# Designing a minibinder against a bacterial peptidase M15C domain-containing protein

Target sequence: MRLGRKQEIFSRCLAQLLVFAHSRGYEVRVGEVERSRAEAKRKGFANSNHTRRLAADLHLFRGGKYLSATRDHRELGEFWEGLSGEWDGEAVECCWGGRFSDGNHYSVGHRGVK

Starting binder sequence: MSEVEKKLEKMEKESEKSIEIIRKKGKTEESIKIAAESLLVIFDNWKDLAKHKKYQKLIFNNAFDAIIAAGILEDVAELLKEMN

Every structure described here and every effect on binding comes from computation, not from experiment.

## p.Lys57Gln and p.Leu58Lys

Both edits fall in binder helix 3, where Lys57 grazes target Glu86 and Leu58 makes no lasting contact. Computed against the starting design, the pair is positive for binding, and this variant becomes the current lead.

Gln57 packs against target Gly85 and Glu86 and hydrogen-bonds to the Glu86 backbone, while Lys58 stays out of contact. Binder Trp46 also trades target Phe20 and Glu78 for Gly82, Leu83 and a backbone hydrogen bond to Phe79. A neutral amide plausibly suits exposed backbone, though neither edit is tested alone.

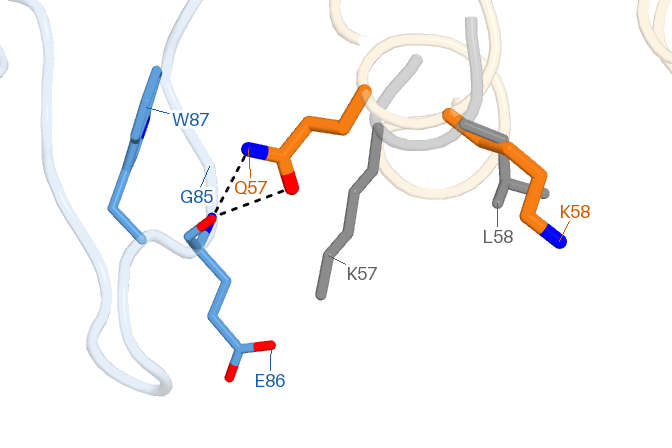
The p.Lys57Gln and p.Leu58Lys edits near target Gly85, Glu86 and Trp87, with old side chains gray, new ones orange and target residues blue. The close-ups each come from a single predicted structure, whose polar contacts are dashed; the text counts only contacts that most of the models share.

## p.Phe43Leu and p.Phe64Val

Binder Phe43, in helix 2, rests on target Phe20, Ser23 and Phe79, and its backbone hydrogen-bonds to Arg24. Binder Phe64, in helix 3, covers target Ala15, Gln16 and Val19. Replacing both is likely a major setback for binding.

The variant has no reliably modelled pose. Smaller aliphatic side chains may be unable to cover the helical surface that the two rings span.

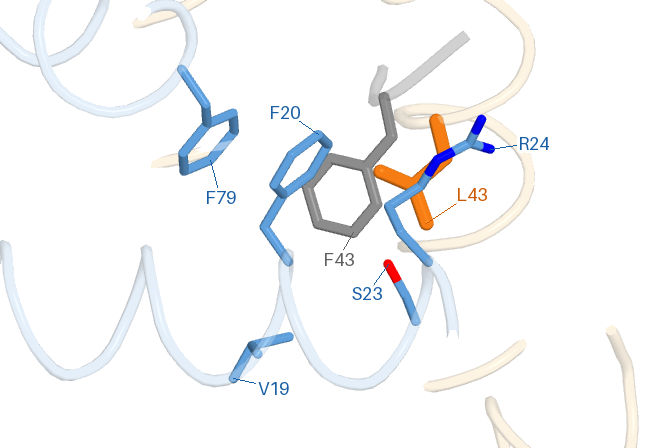
The p.Phe43Leu edit beside target Val19, Phe20, Ser23, Arg24 and Phe79.

## p.Lys53Met and p.Phe60Glu

Helix 3 of the binder is altered at Lys53, which brushes target Ser84, and at Phe60, which lies against target Gln16, Phe79 and Leu83. Its predicted grip on the target is thereby greatly loosened.

The binder cannot be placed with confidence. Burying a carboxylate beside phenylalanine and leucine would be costly, so p.Phe60Glu is a plausible cause, although p.Lys53Met may contribute.

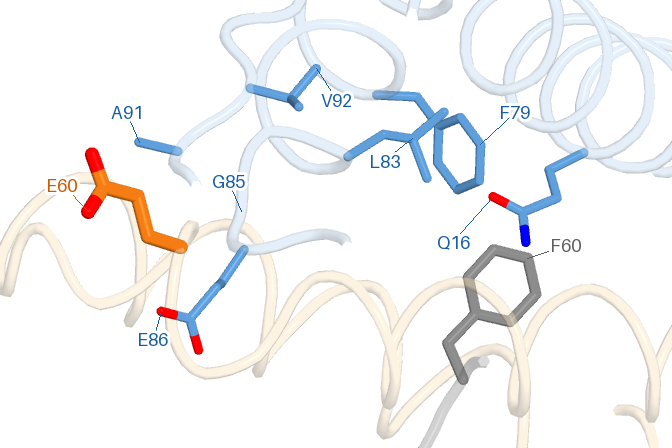
The p.Phe60Glu edit, overlaid on the earlier pose, near target Gln16, Phe79 and Leu83.

## p.Asp44Leu and p.Lys53Leu

Binder Asp44, in helix 2, forms a salt bridge with target Arg24, and binder Lys53 lightly touches target Ser84. Predicted affinity after both become leucine stands below that of the current lead.

The pose is uncertain. Leucine can neither pair with arginine's charge nor offer a side-chain hydrogen bond, so it probably suits these polar sites poorly.

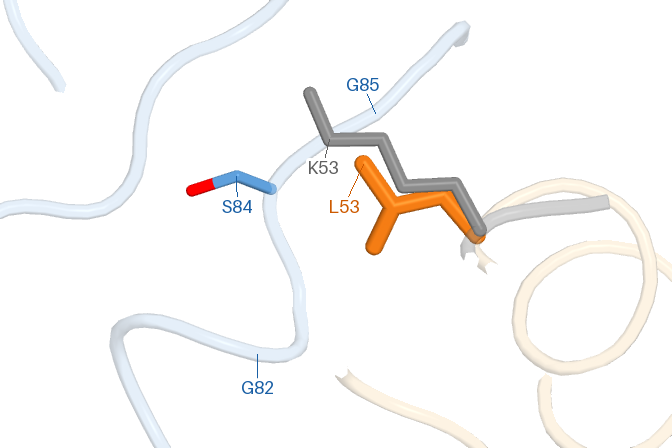
The p.Lys53Leu edit near target Gly82, Ser84 and Gly85.

## p.Leu39Tyr and p.Phe43Trp

In binder helix 2, Leu39 just reaches target Val19, and Phe43 sits on target Phe20, Ser23 and Phe79. Following their enlargement, computed binding is sharply reduced.

No dependable pose emerges. Two bulkier side chains one helical turn apart may overfill the space, so aromatic character alone does not appear sufficient.

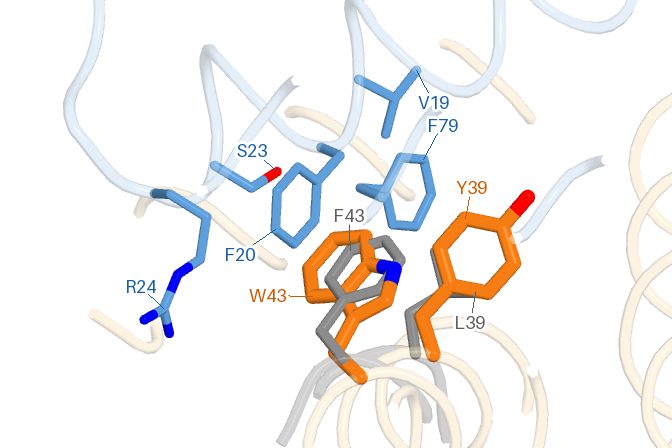
The p.Phe43Trp and p.Leu39Tyr edits facing target Val19, Phe20, Ser23, Arg24 and Phe79.

## p.Phe43Met and p.Phe64Leu

These edits replace the binder rings lying on target Phe20, Ser23 and Phe79 (Phe43) and on Ala15, Gln16 and Val19 (Phe64). Computed against the current lead, the outcome is strongly negative for binding.

The placement is again unresolved. Methionine and leucine preserve hydrophobicity but lack a flat face, suggesting that shape matters at one or both positions.

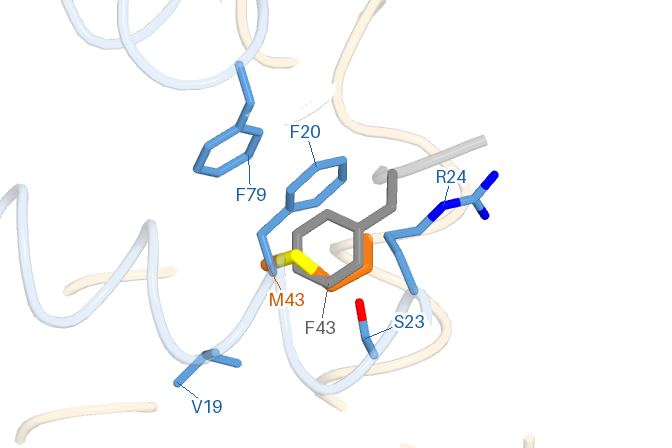
The p.Phe43Met edit among target Val19, Phe20, Ser23, Arg24 and Phe79.

## p.Ala50Lys and p.Leu73Met

Binder Ala50, in helix 2, skims target Gly82, and binder Leu73, in helix 4, skims target Val19. This pair of edits is likely a setback for binding.

There is no trustworthy pose to inspect. A helix passing close to a glycine may leave little room for lysine, but the methionine could also be responsible.

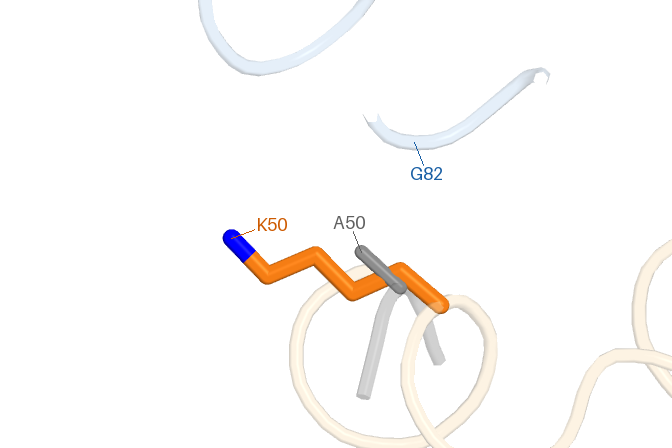
The p.Ala50Lys edit opposite target Gly82.

## p.Phe43Leu and p.Lys47Leu

The binder is altered at Phe43, seated on target Phe20, Ser23 and Phe79, and at Lys47, which makes glancing contact with target Glu78. Its modelled grip becomes much looser.

The pose is not well defined. Leu43 has now accompanied two large predicted losses, casting suspicion on it, though removing a positive charge near target Glu78 may also hurt.

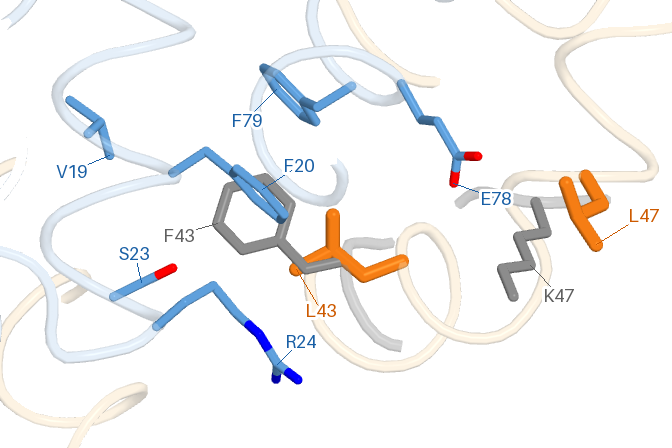
The p.Phe43Leu and p.Lys47Leu edits near target Phe20, Ser23, Arg24, Glu78 and Phe79.

## p.Glu12Tyr and p.Ile67Leu

Neither binder Glu12, in helix 1, nor binder Ile67, in helix 3, has a persistent target contact. Predicted affinity after these edits stands far above that of the current lead, and both are carried forward.

The new residues also stay clear of the target. Binder Trp46 returns to target Phe20 and Glu78, giving up its newer contacts, and binder Ala50 packs on target Gly82 as it did at the start. An indirect effect on helix packing is possible, but the contacts do not explain so large a gain.

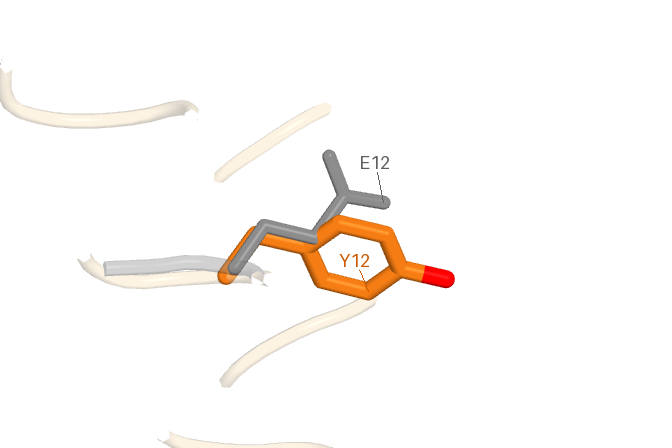
The p.Glu12Tyr edit, with the old binder overlaid on the new pose and no target residue near enough to draw.

## p.Trp46His and p.Gln57Asn

Binder Trp46, in helix 2, spans target Phe20, Glu78 and Phe79, while binder Gln57 now only grazes target Glu86 and Trp87. Following these edits, predicted binding is greatly reduced.

The model settles on no convincing pose. Histidine offers much less nonpolar surface than tryptophan, and asparagine has less reach than glutamine; either could matter.

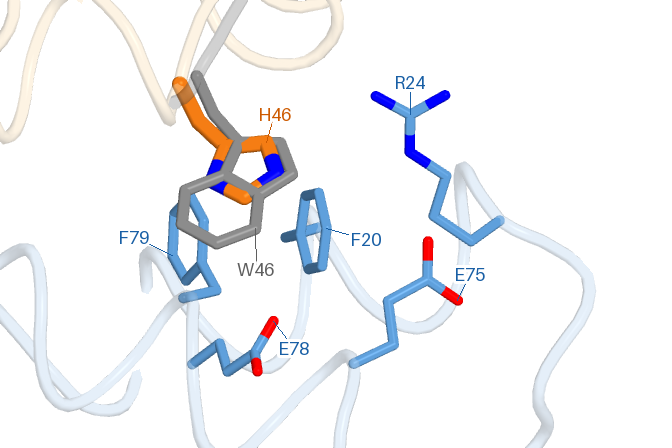
The p.Trp46His edit near target Phe20, Glu78 and Phe79.

## p.Gln57Tyr and p.Phe64Met

Binder Gln57 lightly meets target Glu86 and Trp87, and binder Phe64 lies over target Gln16 and Val19. Computed against the current lead, the pair is strongly negative for binding.

The binder's position is uncertain. Every variant lacking Phe64 has fared much worse, consistent with a preference for the ring, although each carries a second edit.

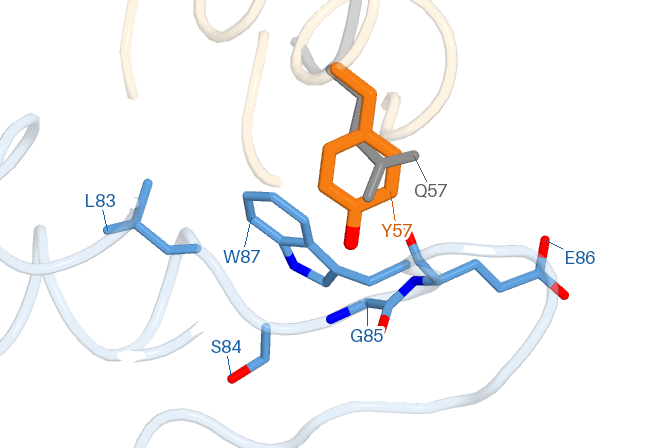
The p.Gln57Tyr edit alongside target Gly85, Glu86 and Trp87.

## p.Leu40Gln and p.Ala77Val

Binder Leu40, in helix 2, brushes target Arg24, and binder Ala77, in helix 4, sits against target Val19. Together the edits are likely a large setback for binding.

Gln40 has no lasting contact, while Val77 still meets target Val19. Binder Lys81 stops packing on target Glu27, and binder Asn84 exchanges target Arg24 and Gly25 for a hydrogen bond to the Ser23 backbone. A bulkier residue at 77 or a polar one at 40 may shift the binder's C-terminal end.

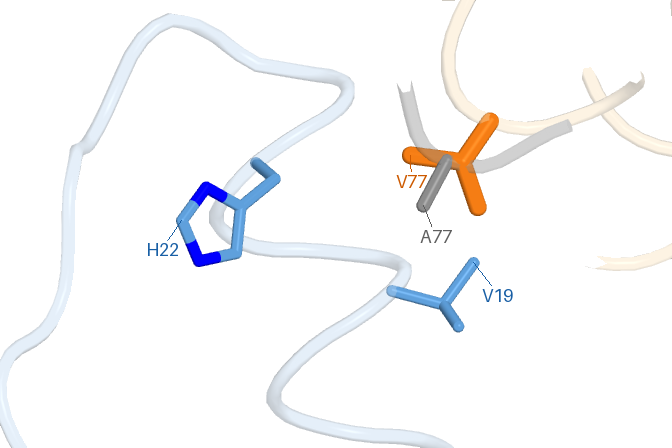
The p.Ala77Val edit beside target Val19 and His22.

## p.Ala50Val and p.Gln57His

The binder is altered at Ala50, which rests on target Gly82, and at Gln57, which skims target Glu86 and Trp87. Its predicted hold is thereby weakened considerably.

Val50 keeps the Gly82 contact, and His57 packs on target Gly85 and Trp87 and hydrogen-bonds to the Glu86 backbone. These contacts do not account for the loss, though valine's branched side chain is less suited to a helix than alanine's.

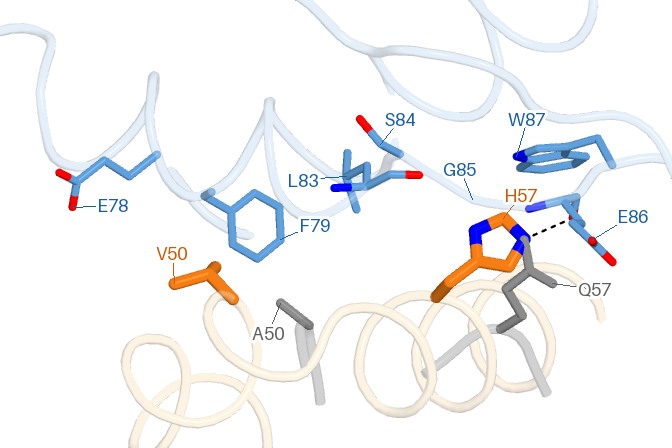
The p.Gln57His and p.Ala50Val edits near target Phe79, Leu83, Gly85, Glu86 and Trp87.

## p.Gln57Phe and p.Lys81Arg

Binder Gln57 has marginal contact with target Glu86 and Trp87. Binder Lys81, in helix 4, packs on target His22 and Glu27 and forms a salt bridge with the latter. Computed affinity after the edits stands far below that of the current lead.

Phe57 packs on target Trp87, and Arg81 reproduces the lysine's contacts. Nothing here clearly explains the drop, but an added aromatic contact is evidently no guarantee of a predicted gain.

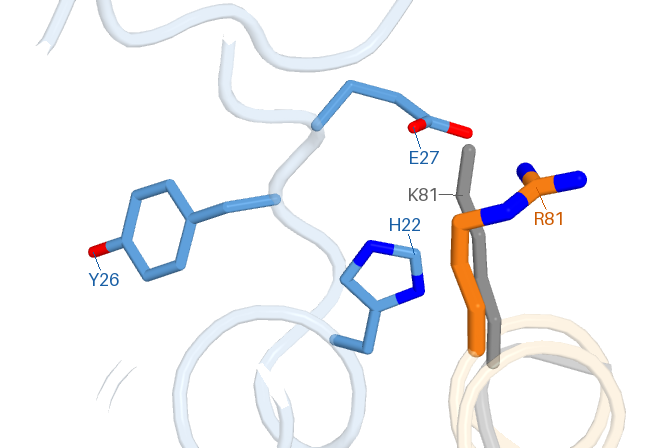
The p.Lys81Arg edit near target His22, Tyr26 and Glu27.

## p.Gln56Arg and p.Lys81Arg

Binder Gln56, in helix 3, hydrogen-bonds to the backbone of target Gly82, while binder Lys81 meets target His22 and Glu27. Following the switch of both to arginine, modelled binding is reduced.

Arg81 again preserves its contacts. Arg56 bonds to the backbone of target Gly82, Leu83 and Ser84 and packs on Leu83, but binder Lys53 loses its bond to Gly82. The two positive side chains may compete for the same carbonyls.

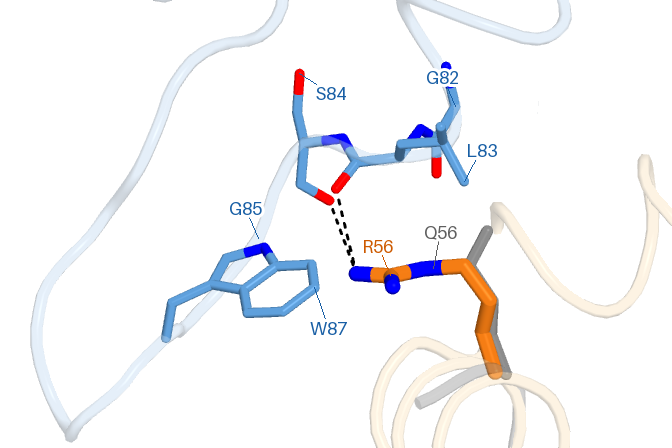
The p.Gln56Arg edit beside target Gly82, Leu83 and Ser84.

## p.Phe43Tyr and p.Gln56Met

Binder Phe43 contacts target Val19, Phe20, Ser23, Arg24 and Phe79, and binder Gln56 bonds to the target Gly82 backbone. Computed against the current lead, the outcome is negative for binding.

Tyr43 retains these contacts, whereas Met56 trades the hydrogen bond for packing on target Phe79, Gly82 and Leu83. Binder Lys53 loses its bonds to target Gly82 and Ser84, and binder Ala50 leaves Gly82. Disruption of this polar network may be the cost, though the tyrosine's hydroxyl cannot be ruled out.

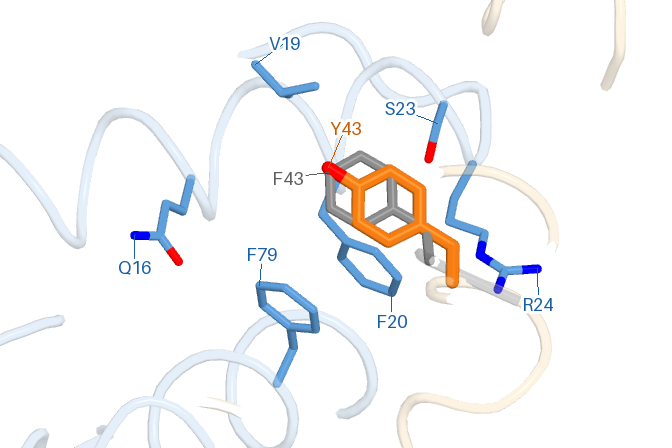
The p.Phe43Tyr edit among target Val19, Phe20, Ser23, Arg24 and Phe79.

## p.Leu40Val and p.Lys53Asp

Binder Leu40 grazes target Arg24, and binder Lys53 hydrogen-bonds to the backbone of target Gly82 and Ser84. The pair is likely a severe setback for binding.

Val40 makes no sustained contact, and Asp53 merely brushes target Ser84, Gly85 and Glu86. Aspartate cannot donate to backbone carbonyls and may be repelled by Glu86. As with p.Leu40Gln, binder Lys81 and Asn84 lose packing on target Glu27 and Gly25, hinting that Leu40 supports that end of the binder.

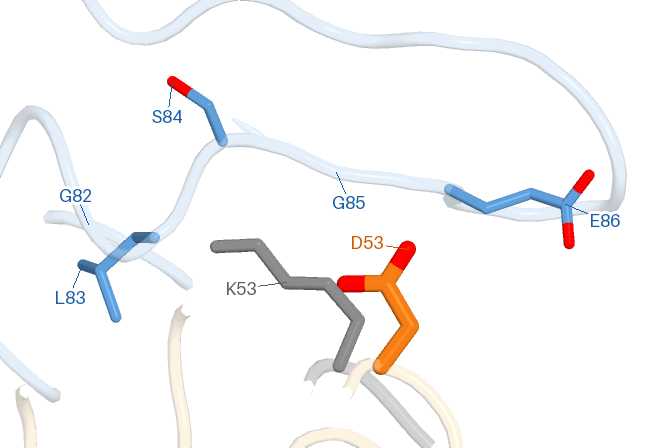
The p.Lys53Asp edit near target Gly82, Ser84, Gly85 and Glu86.

## p.Tyr55Leu and p.Phe60Tyr

The binder is altered in helix 3 at Tyr55, which has no stable target contact, and at Phe60, which lies on target Gln16, Phe79 and Leu83. Its predicted grip is thereby tightened, and the variant becomes the current lead.

Leu55 stays off the interface, and Tyr60 keeps the same partners. Binder Gln57 now packs on target Trp87, while binder Phe43 loses its backbone bond to target Arg24. Tyrosine preserves the ring that glutamate lacked, but the contacts do not reveal which edit brings the gain.

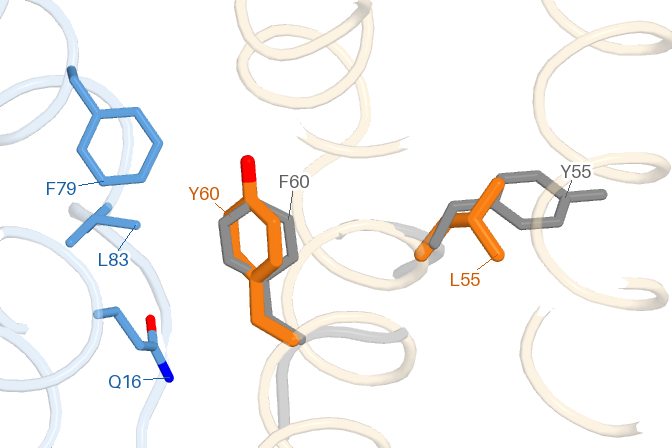
The p.Phe60Tyr and p.Tyr55Leu edits, shown with target Gln16, Phe79 and Leu83.

## The resulting design

The best design carries p.Glu12Tyr, p.Tyr55Leu, p.Lys57Gln, p.Leu58Lys, p.Phe60Tyr and p.Ile67Leu. It is predicted to bind far better than the starting design, and its interface is modelled with confidence.

Final binder sequence: MSEVEKKLEKMYKESEKSIEIIRKKGKTEESIKIAAESLLVIFDNWKDLAKHKKLQQKIYNNAFDALIAAGILEDVAELLKEMN

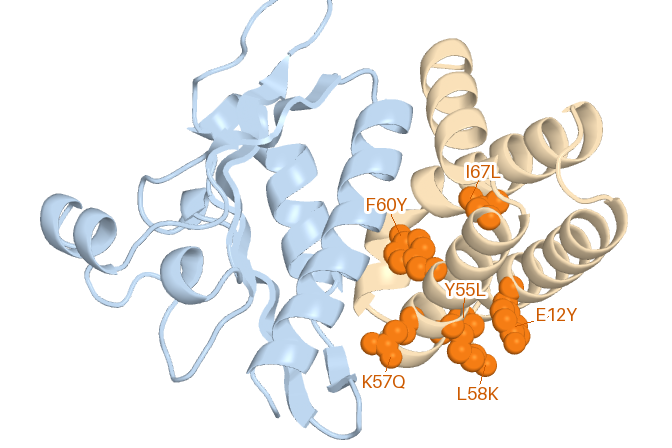
The whole final complex, with the target pale blue, the binder pale orange and side chains that differ from the start as orange spheres.

## What this target wants from a binder

The predictions favor an aromatic center: binder Phe43 and Trp46 over target Phe20 and Phe79, Tyr60 against target Gln16, Phe79 and Leu83, and Phe64 over target Gln16 and Val19.

Around it, they favor hydrogen-bond donors facing exposed backbone, with binder Lys53 and Gln56 at target Gly82, Lys53 also at Ser84, and Gln57 at Glu86. Binder Asp44 and Lys81 supply complementary charges for target Arg24 and Glu27. The model also pairs binder Asp65 with target Arg12 and binder Asn61 with target Gln16, though neither position is varied. Positions without target contact deserve attention too, since the largest predicted gain arises there.

Because every edit comes paired with another, the cautions are inferences. The predictions disfavor aliphatic or oversized replacements for binder Phe43, ring loss at 60 or 64, histidine at 46, larger residues at 50 or 77, aromatic residues at 57, replacing Leu40, and nonpolar or acidic residues in place of Lys53.